# Fitting a nanobody to the Tir chaperone CesT

The target is the Tir chaperone protein CesT from Chromobacterium, and the sequence shown may be one domain of it. The binding site combines a stretch of helix, the loop that follows it and an exposed β-strand.

Target sequence: MHDLTAFHHCAAELLRHLGFDAPQPAAGQEVVSLTVEQRFTLHLGAIDQDSWFMQADLGDALPSPSAALLERALRGNQIAARPWQPVAALDTEGRLGCWLRLPSHGVDLPMLAAALDALIAAAEDLLGQAEAALPR

Starting binder, a 120-residue nanobody: QVQLQESGGGLVQAGGSLRLSCAASGSSIRFLTMGWYRQAPGKQRELVAHSNRWGLSIYADSVKGRFTISRDNAKNTVYLQMNSLKPEDTAVYYCNAKTEDESGKISRYWGQGTQVTVSS

This is the structural model for those sequences.
Amino acid sequence: MHDLTAFHHCAAELLRHLGFDAPQPAAGQEVVSLTVEQRFTLHLGAIDQDSWFMQADLGDALPSPSAALLERALRGNQIAARPWQPVAALDTEGRLGCWLRLPSHGVDLPMLAAALDALIAAAEDLLGQAEAALPR
Amino acid sequence: QVQLQESGGGLVQAGGSLRLSCAASGSSIRFLTMGWYRQAPGKQRELVAHSNRWGLSIYADSVKGRFTISRDNAKNTVYLQMNSLKPEDTAVYYCNAKTEDESGKISRYWGQGTQVTVSS
Repeated sequence: MHDLTAFHHCAAELLRHLGFDAPQPAAGQEVVSLTVEQRFTLHLGAIDQDSWFMQADLGDALPSPSAALLERALRGNQIAARPWQPVAALDTEGRLGCWLRLPSHGVDLPMLAAALDALIAAAEDLLGQAEAALPR
Repeated sequence: QVQLQESGGGLVQAGGSLRLSCAASGSSIRFLTMGWYRQAPGKQRELVAHSNRWGLSIYADSVKGRFTISRDNAKNTVYLQMNSLKPEDTAVYYCNAKTEDESGKISRYWGQGTQVTVSS
């Protein structure tokens, strides 16, 4: 990762839109994180010069996701006619989450806000399905 | 218009915990961006944590995983739970409220601050 100026600018713009004071990130800072009501963490990060990501990490909320939940997560990855469709996945440590890849060019605030909304909705849907999947 | 009163500061050994409280009056915090800032001697005041009206929070990198901001709208109070404290966390901690009126004008309100001192 070499030039993070555009990433830092866009991250700051999104944070200000959300009502936060946008602190100056460290020059090499590649990830900005938000917490959703102490339930899960969102990350906005730079992958490389051309790509960024948004990710919801559900590993603390769902440390041992059931097979039924994982199957439903995979079914949710089916292609849909939506502007943003987060991908549900397990990371290398087995933590459940979902993510979006974003281009680093041509990104504006409405695009970031819409992507974030879609990511939050997907994460909340996974959490809601885990709660509802407990039979009895 | 918004008055803020911090409490919960003190002296604590490294690795310890403190919980700061910020009682607000004059306006409901449920519609405000609330936050904690800190200022060490000879340094500029820096953001520690913010919580917005929709339940999103951000943290300074130096405190991620150790500090948690939360709010209790019924008590009109914001908290900062500080765990795994380090000497570098020594500072005066200030509560902050950010309001926006109908014309979009932003106003900021600060408490008097509470001292946190972390000894090694």

Residues are numbered sequentially along each chain, not by an antibody scheme. Structures and outcomes alike are computed, so every verdict rests on a predicted interface rather than an assay.

In the starting model, the binder's CDR2 runs alongside the target strand, with S57 and G55 making backbone hydrogen bonds to target T35 and E37. Binder H50, N52, L56 and I58 gather around target F20, while K98 and R108 of CDR3 form salt bridges with target D21.

## The strand pairing and the neighboring loop

Round 1 makes two CDR2 mutations, S57Q and Y59S. Modelling the pair suggests poorer binding than the starting design. Binder S57 pairs with the backbone of target T35, which Y59 only grazes, and the variant cannot be placed reliably on the target. A backbone bond needs no particular side chain, so the old contacts do not readily explain the loss.

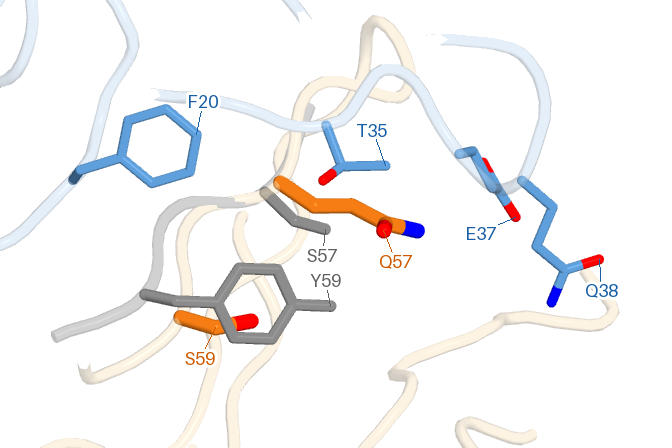
Binder mutations S57Q and Y59S near target T35 and E37, with old side chains in gray, new ones in orange and target residues in blue. Dashes in these pictures mark polar contacts in a single prediction; some don't hold up in repeat predictions, and the text doesn't count them.

Round 2 combines T33L in CDR1, S51D and G55P in CDR2, and K98F in CDR3. In this variant the predicted interaction is weakened, and no dependable binding mode emerges. Binder T33 and K98 both hydrogen-bond to the backbone of target G19, which leucine and phenylalanine side chains cannot do. K98F also removes a charge facing target D21, and proline may distort the pairing with target E37. Any of these could contribute.

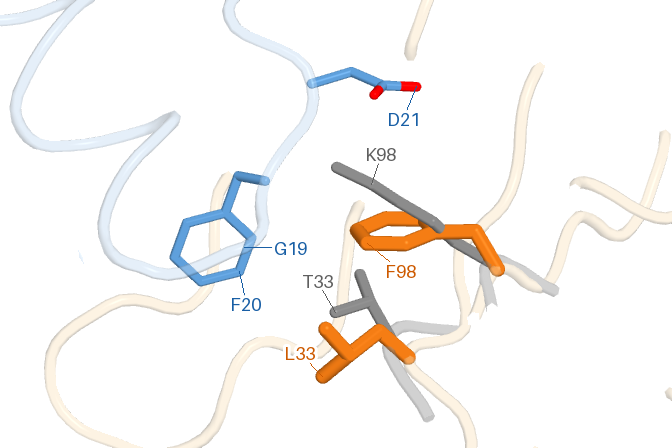
K98F and T33L near target G19, F20 and D21, with the variant laid onto the earlier design's pose.

Round 3 pairs S57Y with Y59S. In their presence, modelled binding appears diminished, and the starting design remains the running best. The binder's position against target T35 again becomes uncertain. Rounds 1 and 3 both enlarge residue 57 and remove the ring at 59, so they cannot separate the two effects.

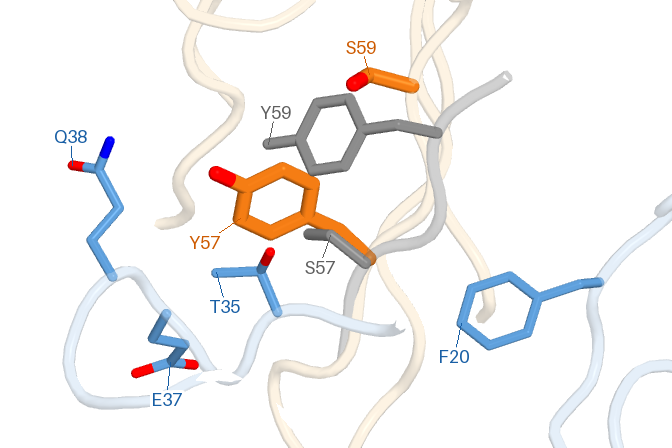
S57Y and Y59S beside target F20, T35, E37 and Q38.

Round 4 tests T33V alone, which is predicted to favor complex formation. Valine has nearly the shape of threonine, with a methyl in place of the hydroxyl. It gives up the hydrogen bond to the target G19 backbone and rests against that residue instead. A hydroxyl must shed water to enter an interface, and this one may not repay the cost. T33V is carried forward in the new running best.

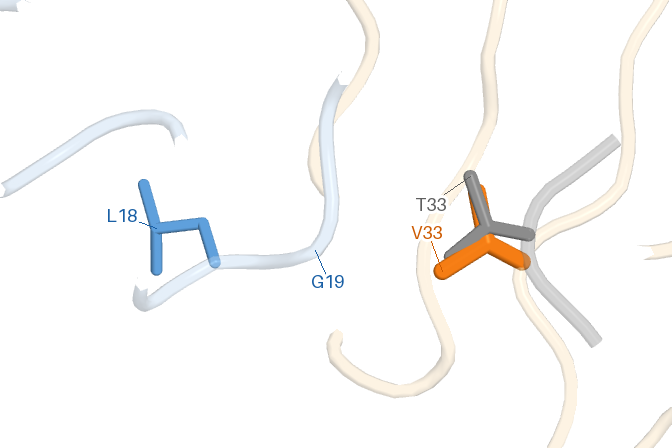
T33V beside target L18 and G19.

## CDR2 around target F20

Round 5 introduces S51T, N52T, L56I and S57A, all in CDR2. Predicted binding suffers greatly. In the running best, N52 hydrogen-bonds to the backbone of target L18 and touches F20, while binder L56 lies against target L18, F20 and V36. The variant has no convincing placement. Three of its new residues branch at the β-carbon, which could crowd this snug region, but no single mutation can be blamed.

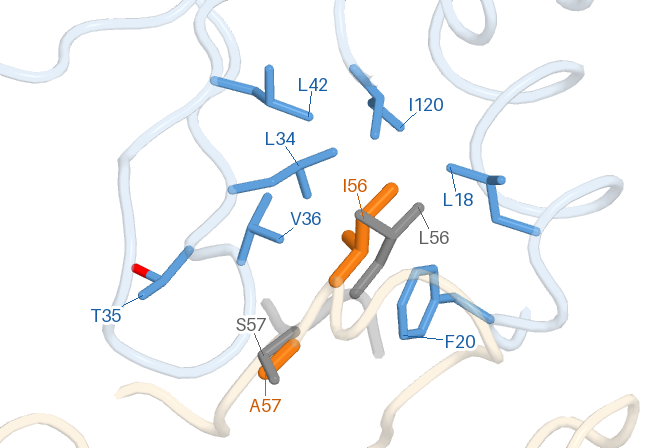
L56I and S57A among target L18, F20, L34, T35 and V36.

Round 6 makes S51H and I58P. The calculation suggests much poorer binding and leaves the complex unresolved. Binder S51 only brushes target F20, whereas I58 nestles against target L15 and F20. Proline at 58 would reduce that hydrophobic cover and may disturb the strand next to residue 57, and histidine may be too bulky for position 51.

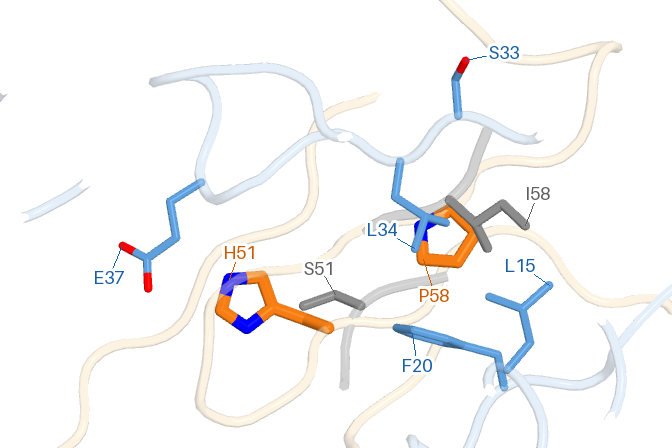
I58P and S51H near target L15, F20 and L34.

Round 7 combines N52S, G55R, K98S and R108Q. In this variant the computed interaction is greatly weakened, with no trustworthy geometry to inspect. Both positive partners of target D21 disappear, and serine at 52 may be too short to reach the target L18 backbone. Arginine also replaces the glycine paired with target E37, but its effect is hidden among the others.

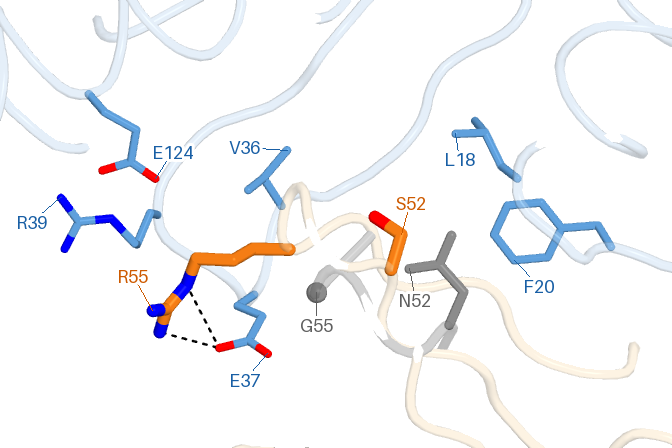
G55R and N52S near target L18, F20, V36 and E37.

Round 8 isolates N52L. With leucine present, predicted binding appears sharply diminished, and the nanobody no longer settles into a clear position. Leucine is close to asparagine in size and could in principle still touch target F20, but it cannot hydrogen-bond to the target L18 backbone. Position 52 therefore seems to need the amide's bond or its flat shape, which may also bear on rounds 5 and 7. Compare round 4: replacing a polar group with a nonpolar one can help at one position and harm at another.

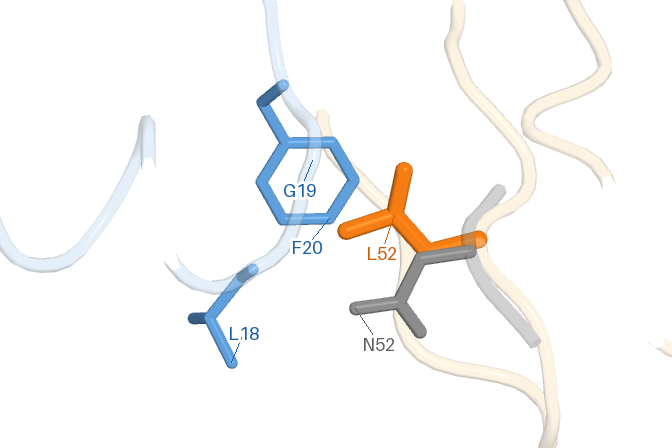
N52L beside target L18, G19 and F20, with the variant laid onto the earlier design's pose.

Round 9 brings H50D, L56N, I58T and Y59L, which are expected to strongly disfavor complex formation. The variant's contacts cannot be read with confidence, but the old ones suggest two causes. Binder L56 and I58 cover target L15, L18, F20 and V36, a hydrophobic surface poorly suited to asparagine and threonine. Binder H50 touches target F20 and D21, so aspartate there would bring two negative charges together.

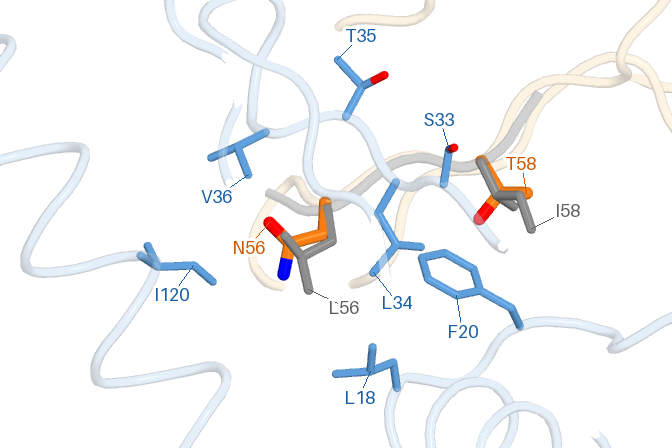
L56N and I58T near target L18, F20, L34 and V36, with the variant laid onto the earlier design's pose.

Round 10 tries S57N with Y59H. Computed binding suffers, and the pairing with target T35 is no longer reliably predicted. As in rounds 1 and 3, a larger residue at 57 accompanies the loss of Y59. The strand may prefer a small residue at 57, tyrosine at 59, or both.

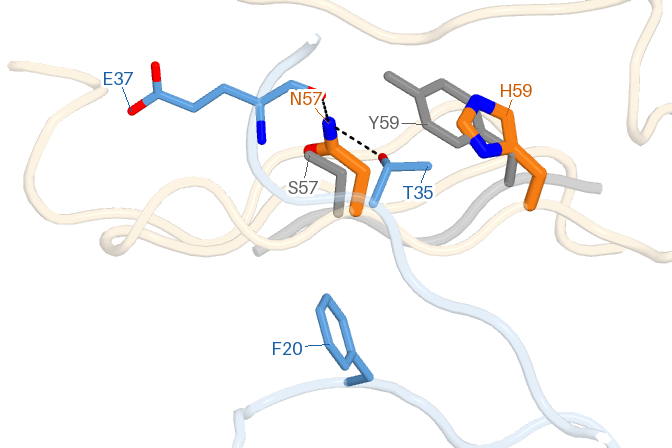
S57N and Y59H beside target F20, T35 and E37.

Round 11 makes H50I, S51I, N52V and K98F. Modelling suggests far poorer binding and yields no well-defined complex. These hydrophobic side chains cannot reproduce the bond from N52 to target L18, or those from K98 to target G19 and D21. The surroundings of target F20 apparently need polar partners as well as nonpolar cover. The T33V design remains the running best.

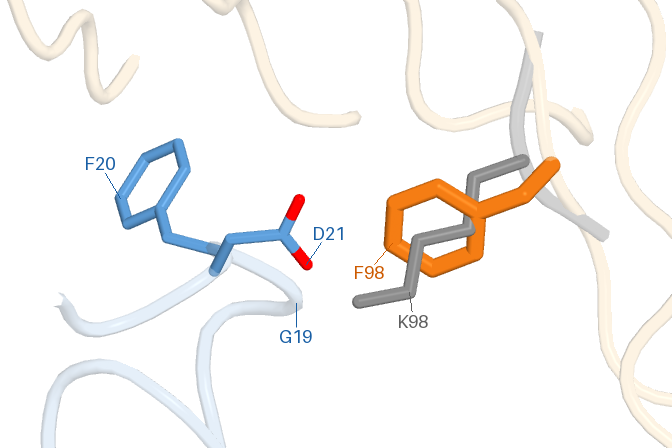
K98F near target G19, F20 and D21, with the variant laid onto the earlier design's pose.

## The CDR2 tip and the adjoining strand

Round 12 introduces W54R and G55K at the tip of CDR2. In this variant the predicted interaction is greatly strengthened. Where W54 lies against target L18, R54 forms a salt bridge with D117 on a target helix. K55 keeps the backbone bond to target E37 and also rests against that residue, while binder L56 gains a contact with target I120. Positive side chains plausibly complement this acidic rim, although the gain cannot be divided between them. Both mutations join the running best.

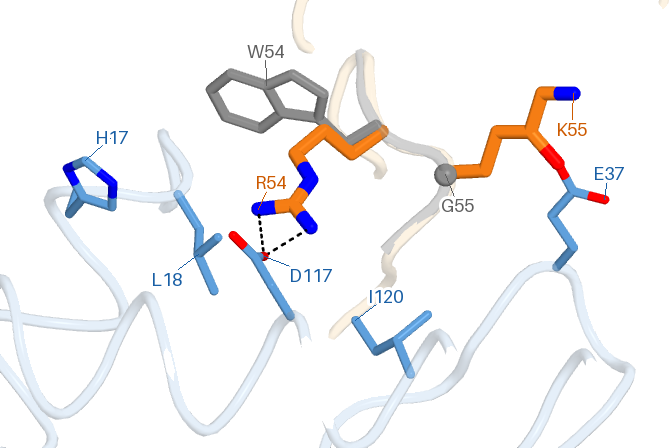
G55K and W54R near target L18, E37, D117 and I120.

Round 13 tests L56I and S57A. In their presence, modelled binding appears essentially unaffected, and the running best stays as it is. I56 keeps target F20 but trades L18, V36 and I120 for L34, and binder I69 loses a backbone hydrogen bond to target Q38. A57 retains the pairing with target T35, so the serine hydroxyl seems dispensable. This tolerance points to S51T or N52T as the trouble in round 5, though the background has since changed.

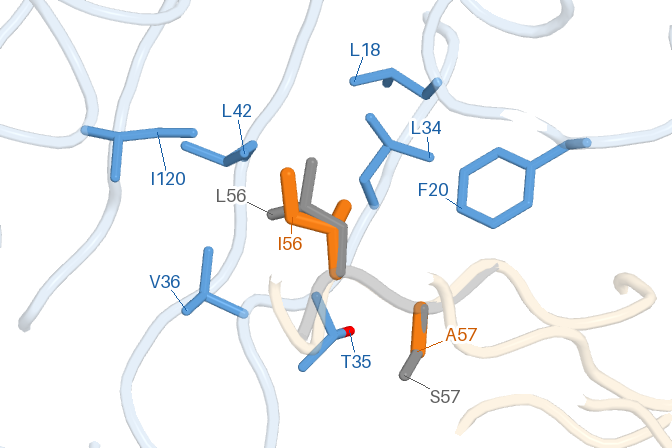
L56I and S57A among target L18, F20, L34, T35, V36 and I120.

## The hydrophobic patch and the D21 loop

Round 14 combines I29F in CDR1 with I58V, a pair predicted to favor complex formation. Residue 29 makes no lasting target contact before or after, and the shorter V58 keeps target F20 but loses L34. Binder V33 now reaches target F20, and binder Y59 settles against target T35. Meanwhile binder Y37 and H50 lose their contacts with target D21. This mixed exchange does not clearly explain the gain. Both mutations are carried forward.

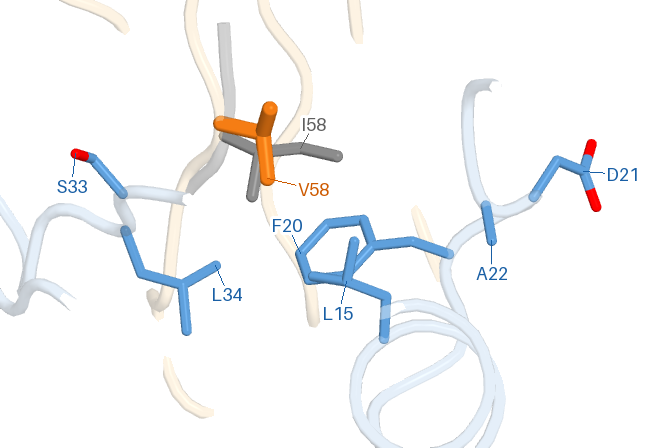
I58V near target L15, F20, D21 and L34.

Round 15 makes L56I, S57A, V58I and R108Y. Predicted binding improves, and the variant becomes the running best. Residue 56 shifts from target L18 and V36 to L34, the restored I58 touches target F20 and L34, and A57 keeps its backbone bond. In CDR3, Y108 replaces the salt bridge to target D21 with a hydrogen bond and direct packing. Since L56I and S57A are neutral in round 13, R108Y or V58I may supply the gain, but neither is tested alone.

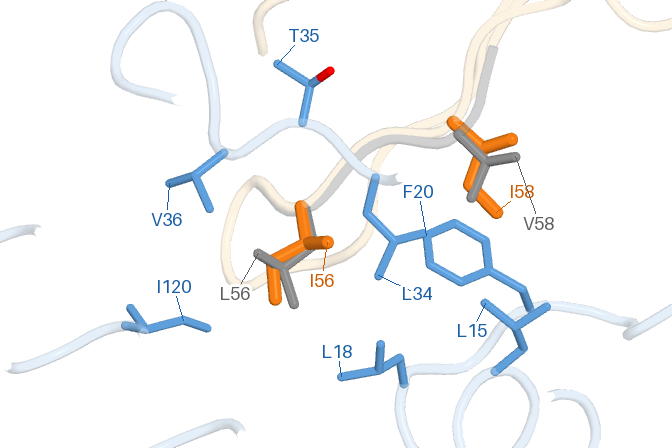
L56I and V58I among target L18, F20, L34 and V36.

Round 16 introduces V33P and S51Y. The prediction suggests much poorer binding, with no credible arrangement of the two proteins. Binder V33 sits against target G19 and F20, and proline may bend the backbone that holds it there. Tyrosine at 51 adds a large ring where serine scarcely meets target F20, and could displace CDR2.

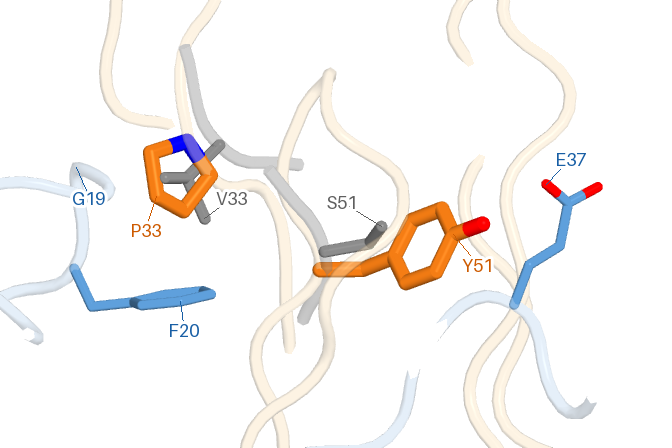
V33P and S51Y near target G19, F20 and E37.

Round 17 tests I58W alone. In this variant the computed interaction is roughly preserved. Tryptophan keeps target L34 but loses F20, while binder I56 picks up target L18, perhaps in compensation. Position 58 seems to accept a much larger hydrophobic side chain without benefit, and the mutation is not carried forward.

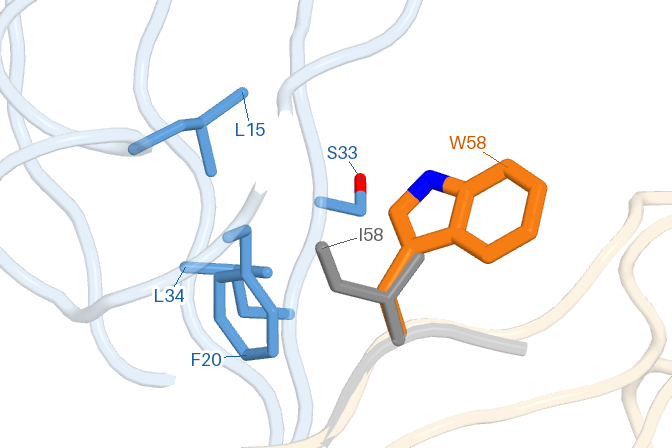
I58W beside target L15, F20, S33 and L34.

## The whole interface

The best design overall comes from round 15 and is predicted to bind far better than the start. It carries I29F, T33V, W54R, G55K, L56I, S57A and R108Y, with isoleucine restored at 58. Its interface is modelled with confidence and includes framework contacts from T68 to target Q38 and from S70 and R71 to target E37.

Final sequence: QVQLQESGGGLVQAGGSLRLSCAASGSSFRFLVMGWYRQAPGKQRELVAHSNRRKIAIYADSVKGRFTISRDNAKNTVYLQMNSLKPEDTAVYYCNAKTEDESGKISYYWGQGTQVTVSS

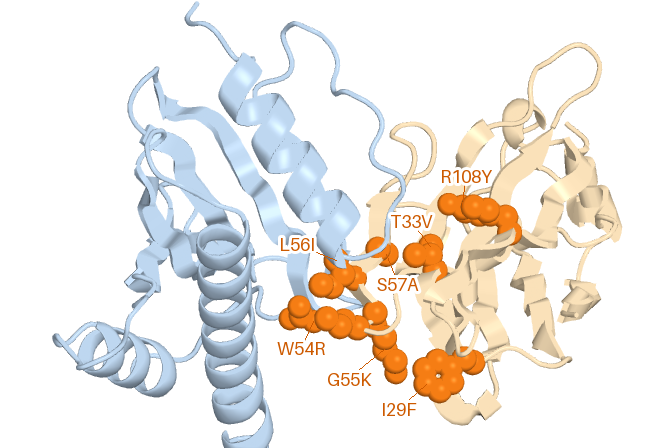
The final complex, with the target in pale blue, the binder in pale orange and side chains that differ from the start as orange spheres.

The predictions favor a binder that pairs its CDR2 backbone with target T35 and E37 and covers target F20 and L34 with hydrophobic side chains. On the binder, that means leucine or isoleucine at 56, isoleucine, valine or tryptophan at 58, and valine at 33. Serine or alanine suits 57, with H50 and Y59 retained.

Around this core they favor specific polar partners: N52 for the target L18 backbone, K98 for target G19 and D21, and tyrosine or arginine at 108, also for D21. The largest predicted gain comes from positive residues at 54 and 55 together, facing target D117 and E37.

The clearest change to avoid is replacing binder N52. The predictions also disfavor variants with proline at 33, 55 or 58, polar residues at 56 and 58, a larger residue at 51, loss of K98, or a larger residue at 57 together with loss of Y59. These cautions are less certain, because each comes from mutations made in combination.